# A minibinder against an AsnC family regulator

The target is an AsnC family transcriptional regulator from Thermofilum pendens, possibly one domain of it: MPAGRVRTVTYLIMLAKVMFRESMSSQNKITVFLLVNVGVGREDDVLKAIRSMEFVEEAYIVYGEYDIVAKISLPALELLDKVVTNIRKLGGVTRTSTLITSSR

The starting binder has 70 residues: METLKYRVIVYNEDGEVVSDAEQTLTVVGEDEWLYTLELEDGRRVKAPKSYDYFFQLDPDGIVFELERIN

Here is the predicted structure of the unmutated complex.
Amino acid sequence: MPAGRVRTVTYLIMLAKVMFRESMSSQNKITVFLLVNVGVGREDDVLKAIRSMEFVEEAYIVYGEYDIVAKISLPALELLDKVVTNIRKLGGVTRTSTLITSSR
Amino acid sequence: METLKYRVIVYNEDGEVVSDAEQTLTVVGEDEWLYTLELEDGRRVKAPKSYDYFFQLDPDGIVFELERIN
């Protein structure tokens, strides 16, 4: 998710589609999985910081191409950019990728 | 070999649809919440196990939109 910069056309298309599907659902939250890479030795510090953040339900150290996976529950999709930006600003975070889910 | 079927839409950084097809994706990895799925072109996405519809936003501006078929 590009944060603190000009939004891409594709990001806006994604927002419109997710908002449309949520308006057709009785679900009142949007689940996001944030995939995070961190600097060497920063896993525990970053994990603690992520776990303390608003809207973060759970986060774990994982193995493979990402170091941490965070499950984020948003009451409104408009909060996505703020949460992703706040995580990217943590000392030790080197890369993020974002999965945005929608109710069926 | 485990596979899952999705409608896969791929967007380039300019917002153009560059692919929109039903694909049979190979499960190449798995953790507590996510599968790692390999697209027919060899690229990989993370798919939440409990959700049938999602977007994956890559740092390079490529976006994947996936909807589970079966």

The site includes a target helix bearing T10, Y11, I13, M14, K17, V18 and R21, and a sheet whose strand from R95 to S102 pairs with the binder's fifth strand. Every structure and binding effect described here is computed, and none is measured.

Each mutant is compared with the parent sequence, the best design up to that point. Substitutions always refer to the binder.

## The helix face and nearby loops

What happens with L57F in the fifth strand and E65K in the sixth? The modelled interface deteriorates sharply. Leucine rests against target Y11, M14 and I100, while phenylalanine keeps only Y11 of these. Reversing the charge at 65 trades a salt bridge with target K17 for one with E22, and the binder shifts. Either change could be responsible.

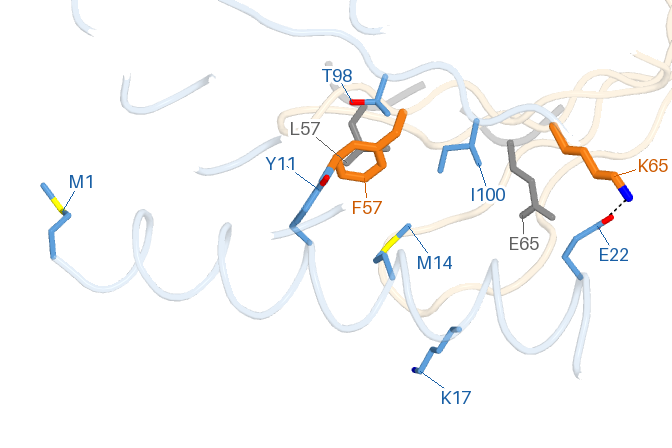
L57F and E65K near target Y11, M14, K17, E22 and I100, with old side chains gray, new ones orange and target residues blue. Dashes in these pictures mark polar contacts in a single prediction; some don't hold up in repeat predictions, and the text doesn't count them.

How do D58N and V63L, on the same two strands, fare? They are predicted to strengthen binding, and both enter the parent sequence. Asparagine hydrogen-bonds to target S97, which aspartate only grazes. Leucine extends valine's contact with target T10 to I13 and M14, plausibly covering more of the helix's nonpolar surface. Their individual contributions are unknown.

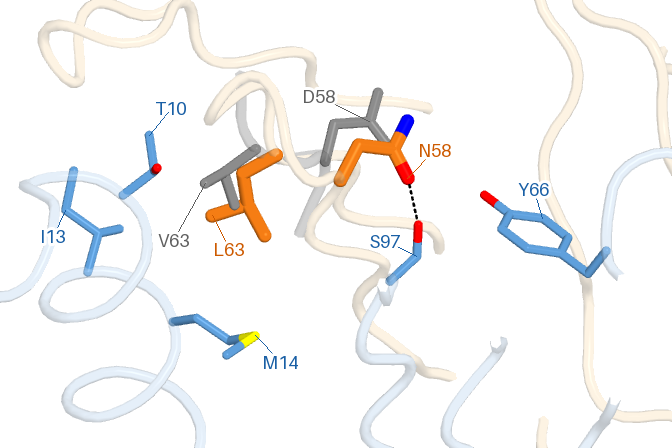
V63L and D58N with target T10, I13, M14 and S97.

And L63M, together with the loop substitutions D14E and Y51L? The modelled interaction gets much weaker. Methionine keeps leucine's partners, and position 14 still just brushes target V9. The clearest loss is at 51, where leucine gives up tyrosine's hydrogen bond to target T31 and its packing on T31 and T101, though that need not be the cause.

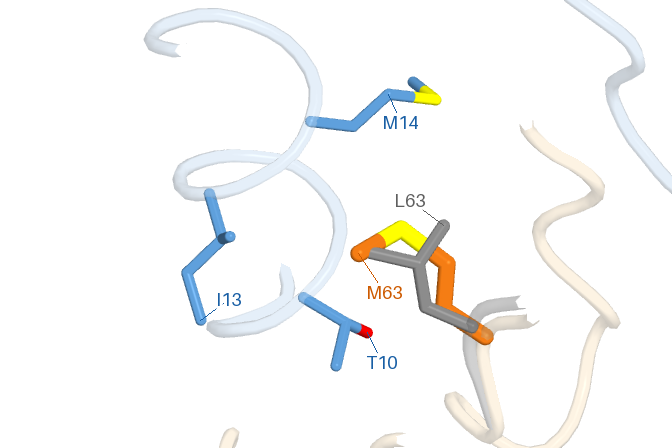
L63M beside target T10, I13 and M14.

What about G15Q and W33M, in separate loops? This pair is predicted to be very harmful. Glutamine reaches target V9, T10 and I13, which glycine hardly touches, but binder N58 and G61 lose their hydrogen bonds. Methionine retains tryptophan's partners, target F33, E58, Y60, V69 and K71, and adds A70. Perhaps a thin chain covers that patch less well than a broad ring, or the other loop needs glycine's flexibility.

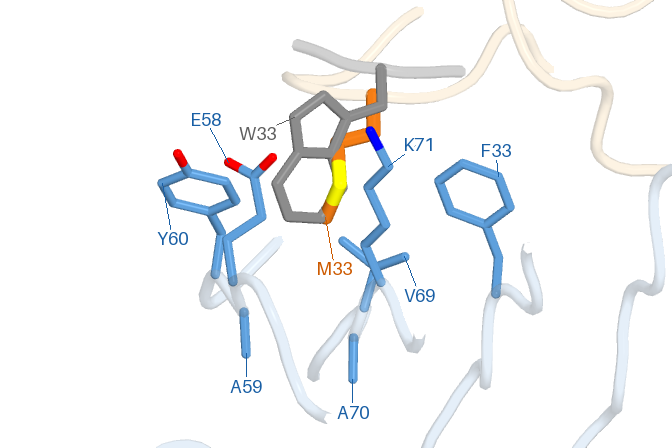
W33M among target F33, E58, Y60, V69, A70 and K71.

## The paired strand and its surroundings

How does the design respond to P59Y, just beyond the paired strand, with E67A in the sixth? Binding is predicted to weaken. Tyrosine keeps proline's contact with target R95 and adds a hydrogen bond, but binder N58 loses its bond to target S97. E67 only skims target R21, so alanine removes little. Proline's rigidity may help position its neighbour.

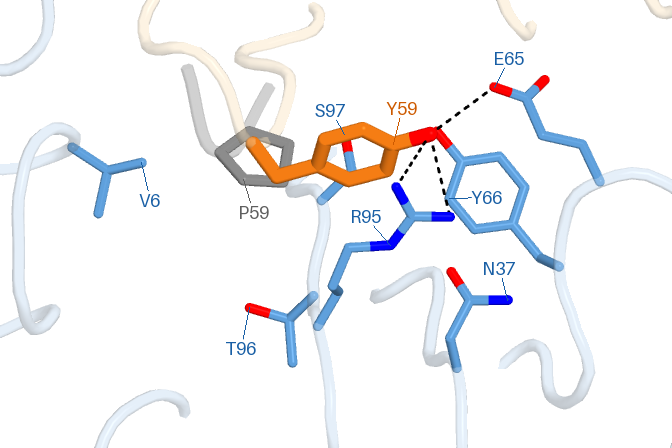
P59Y near target R95, T96 and S97.

What follows from F55R in the paired strand and E67W? The modelled interface deteriorates badly. Phenylalanine lies against target M14, K17 and V18. Arginine leaves M14 and K17 and forms a salt bridge with target E22, but also brings positive charge close to R21. Tryptophan finds no lasting partner. The new ion pair probably cannot repay the lost nonpolar packing.

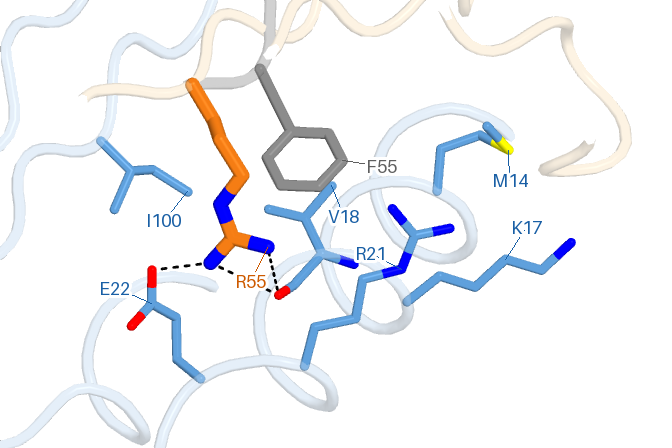
F55R with target M14, K17, V18, R21 and E22.

Do M1P at the amino terminus and S50E in a loop make a difference? They are predicted to be helpful, and both are carried forward. Neither position holds a steady contact before or after. Binder E65 gains packing against target K17, but the contacts offer no direct explanation.

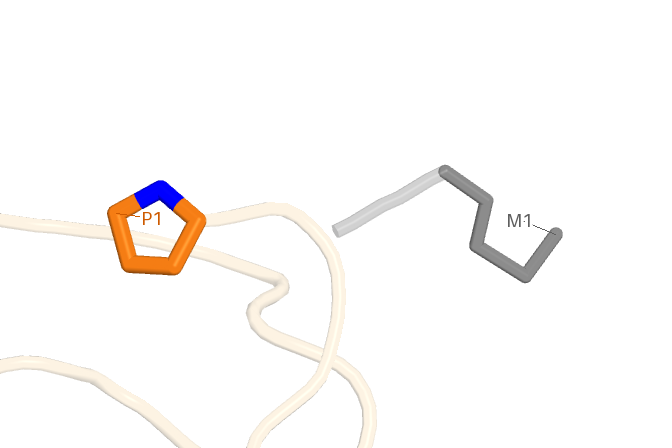
M1P, with the old binder laid onto the new pose and no target residue close enough to draw.

Where do F55A and P59M lead? The modelled interaction gets weaker. Alanine preserves the backbone hydrogen bond with target I100 but cannot reach M14, K17 or V18. Methionine keeps proline's contacts with target R95 and T96. As with arginine at 55, the likely cost is the missing ring against the helix.

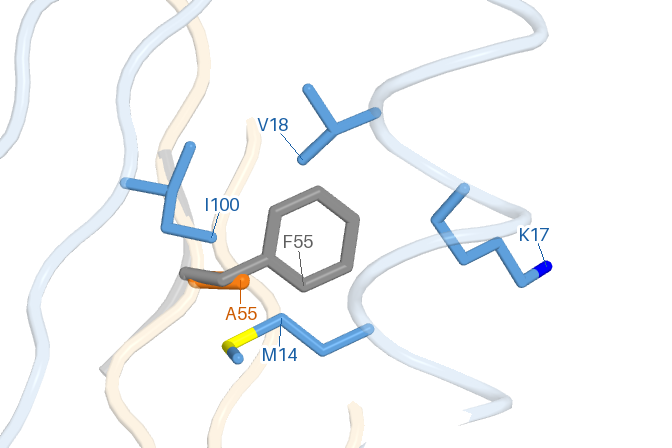
F55A with target M14, K17, V18 and I100.

What of A21S and E38K, in the second and third strands, combined with Y51Q? The modelled interface improves, and all three join the parent sequence. Positions 21 and 38 have no steady target contact in either form. Glutamine lets go of target T31 while staying against T101, and binder F54 gains packing on T101. The source of the gain is unclear, but T31 appears dispensable, so its loss alone is a poor explanation for the mutant containing Y51L.

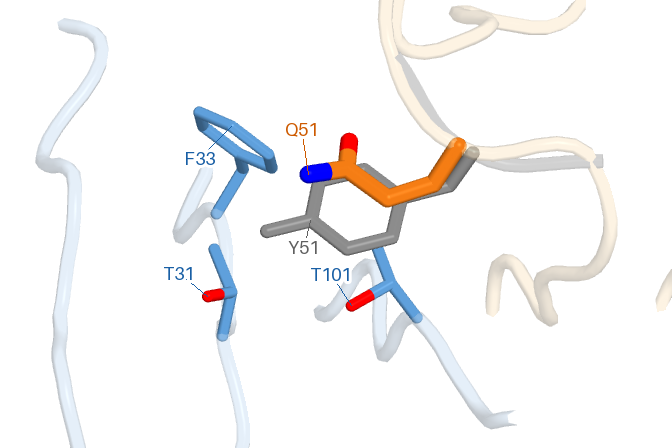
Y51Q near target T31, F33 and T101.

How do G15S and the fourth-strand substitution K46M turn out? They are predicted to be harmful. Methionine packs against target L35 and Y66, as lysine does. Serine touches target V9 and hydrogen-bonds to T10, while binder G61 loses its own bond to T10. G15Q shows the same exchange, suggesting that a side chain here disturbs the fit against the helix.

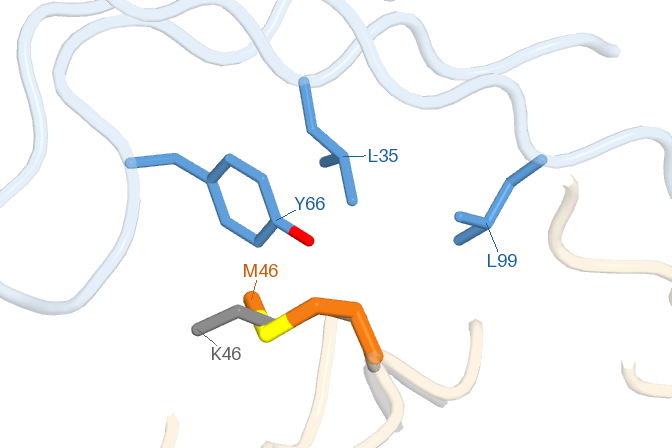
K46M beside target L35, Y66 and L99.

What if Y53L and L57M in the paired strand come with D60V in the following loop? This mutant is predicted to weaken binding greatly. Position 53 loses its packing on target R21, S102 and R104, along with its backbone pairing to S102. Position 57 leaves target Y11, M14 and T98 for I13 and A16, and position 60 remains out of contact. The binder moves, apparently having lost its hold at both ends of the strand.

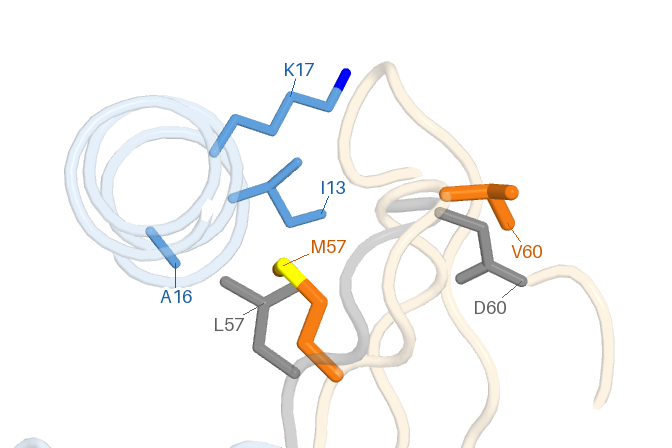
L57M and D60V near target I13, A16 and K17, with the old binder laid onto the new pose.

## Across the sheet

What do F54Y in the paired strand and E67A do? They are predicted to be harmless, with no clear gain, so the parent sequence stays. Tyrosine lies on target L99 and T101 just as phenylalanine does. Alanine gives up the salt bridge that E67 now makes with target R104, suggesting that this ion pair matters little, unless tyrosine compensates.

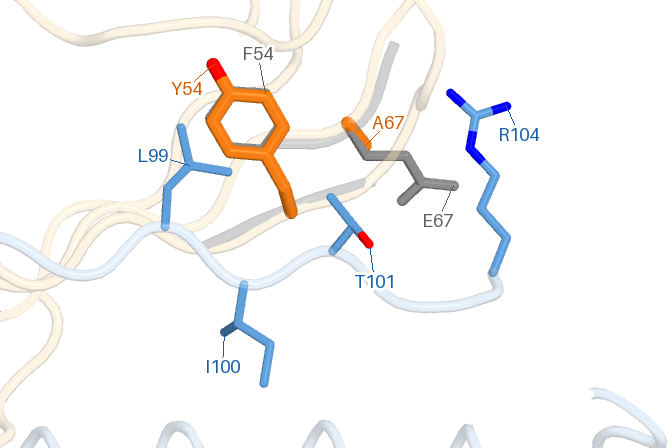
F54Y and E67A with target L99, T101 and R104.

And F54R, with Q56N two residues along? The modelled interaction becomes far weaker. Arginine scarcely touches target L99 and T101, asparagine makes even less contact than the lightly engaged glutamine, and the binder shifts. Set beside the tolerated tyrosine, this suggests that the patch prefers a flat ring to a flexible, charged chain.

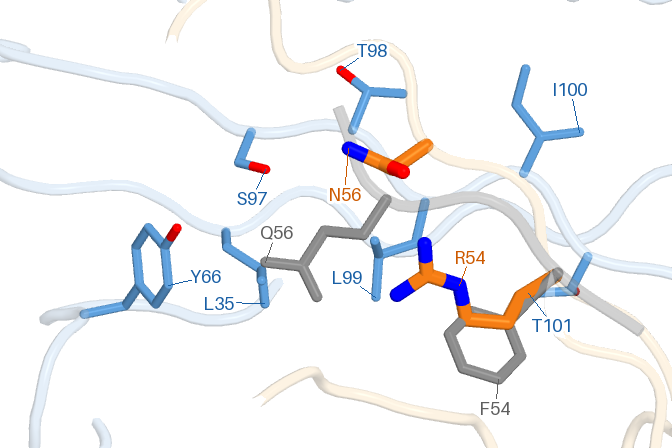
F54R and Q56N near target L35, Y66, T98, L99 and T101.

## Where strand meets helix

What comes of D14N, L57I and E65D together? They are predicted to be strongly harmful. Isoleucine keeps target Y11 and the backbone pairing with T98, and adds a backbone bond to S97, but loses M14. Aspartate preserves the salt bridge to target K17, and position 14 still only grazes V9. Branching close to the backbone may suit position 57 poorly.

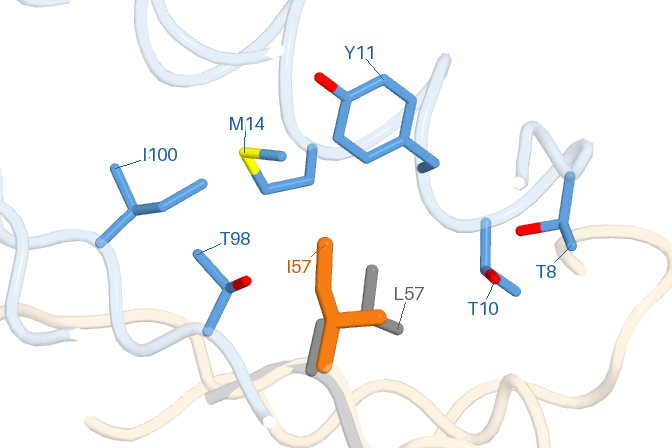
L57I with target Y11, M14, T98 and I100.

How does L57I behave when paired instead with F64Y in the sixth strand? The modelled interface deteriorates. Here isoleucine retains both target Y11 and M14, so losing M14 cannot be the whole story, and position 64 makes no steady contact either way. In both isoleucine mutants, binder Y11 leaves target I13 and binder K46 leaves target Y66, hinting at a wider change in fit.

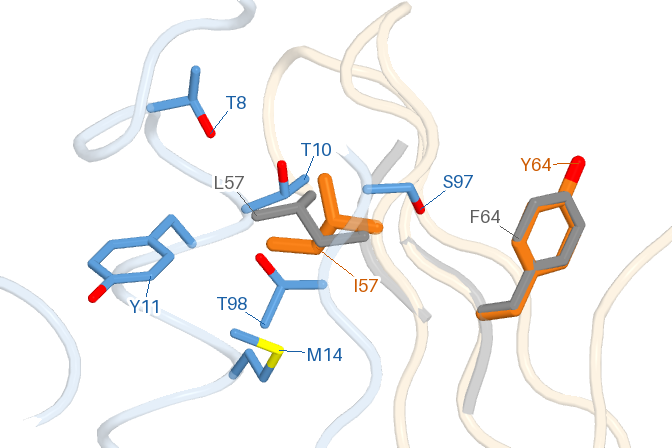
L57I and F64Y with target Y11, M14, S97 and T98.

What is the effect of Q51R, N58T and P59H, at either end of the paired strand? Binding is predicted to weaken. Arginine keeps glutamine's contact with target T101, and histidine adds a hydrogen bond to R95, but threonine loses asparagine's bond to S97. Binder E32 also comes near the like charge of target E58. As with P59Y, a bond to R95 brings no net benefit.

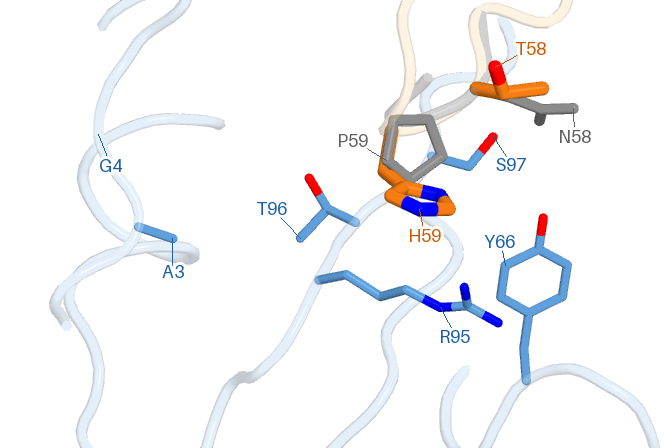
P59H and N58T near target R95, T96 and S97.

How about L63K and E65Y, both in the sixth strand? The modelled interaction weakens dramatically. Lysine abandons leucine's packing on target T10, I13 and M14. Tyrosine replaces the salt bridge to target K17 with a hydrogen bond to R21. The mutant removes both a nonpolar contact and a matched charge, and either could matter.

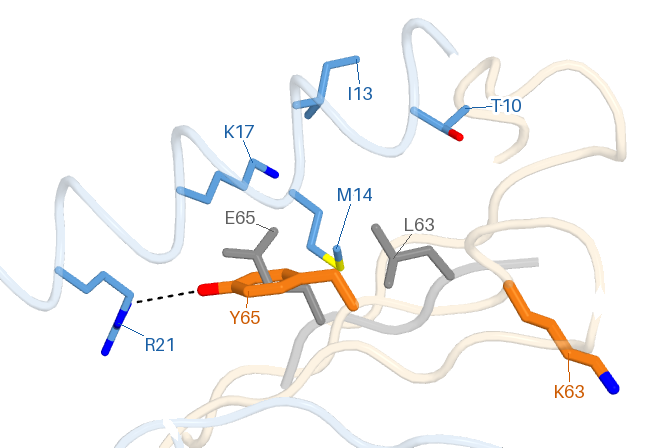
L63K and E65Y with target T10, I13, M14, K17 and R21.

## The complete interface

The best design carries M1P, A21S, E38K, S50E, Y51Q, D58N and V63L. It is predicted to bind far more strongly than the starting binder, and its interface is modelled with confidence: PETLKYRVIVYNEDGEVVSDSEQTLTVVGEDEWLYTLKLEDGRRVKAPKEQDYFFQLNPDGILFELERIN

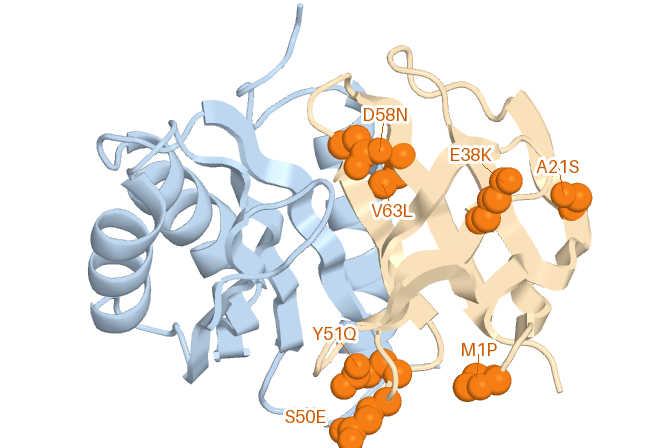
The final complex, with the target pale blue, the binder pale orange and side chains that differ from the start as orange spheres.

Because substitutions come in groups, preferences at single positions remain inferences. The predictions favor a binder strand paired with target T98, I100 and S102, with side chains covering both sheet and helix. That means tyrosine at binder position 53 against target R21 and R104, phenylalanine or tyrosine at 54 over L99 and T101, phenylalanine at 55 against M14, K17 and V18, and leucine at 57 against Y11 and M14.

Around this core, they favor leucine at 63 on target T10, I13 and M14, asparagine at 58 for S97, and glutamate at 65 opposite K17. Binder W33 and K46 cover the target's sheet, and G15 and P59 seem best left in place. The models discourage positive charges at 54, 55, 63 and 65, reshaping the side chain at 57, and giving up nonpolar packing for an extra hydrogen bond or salt bridge.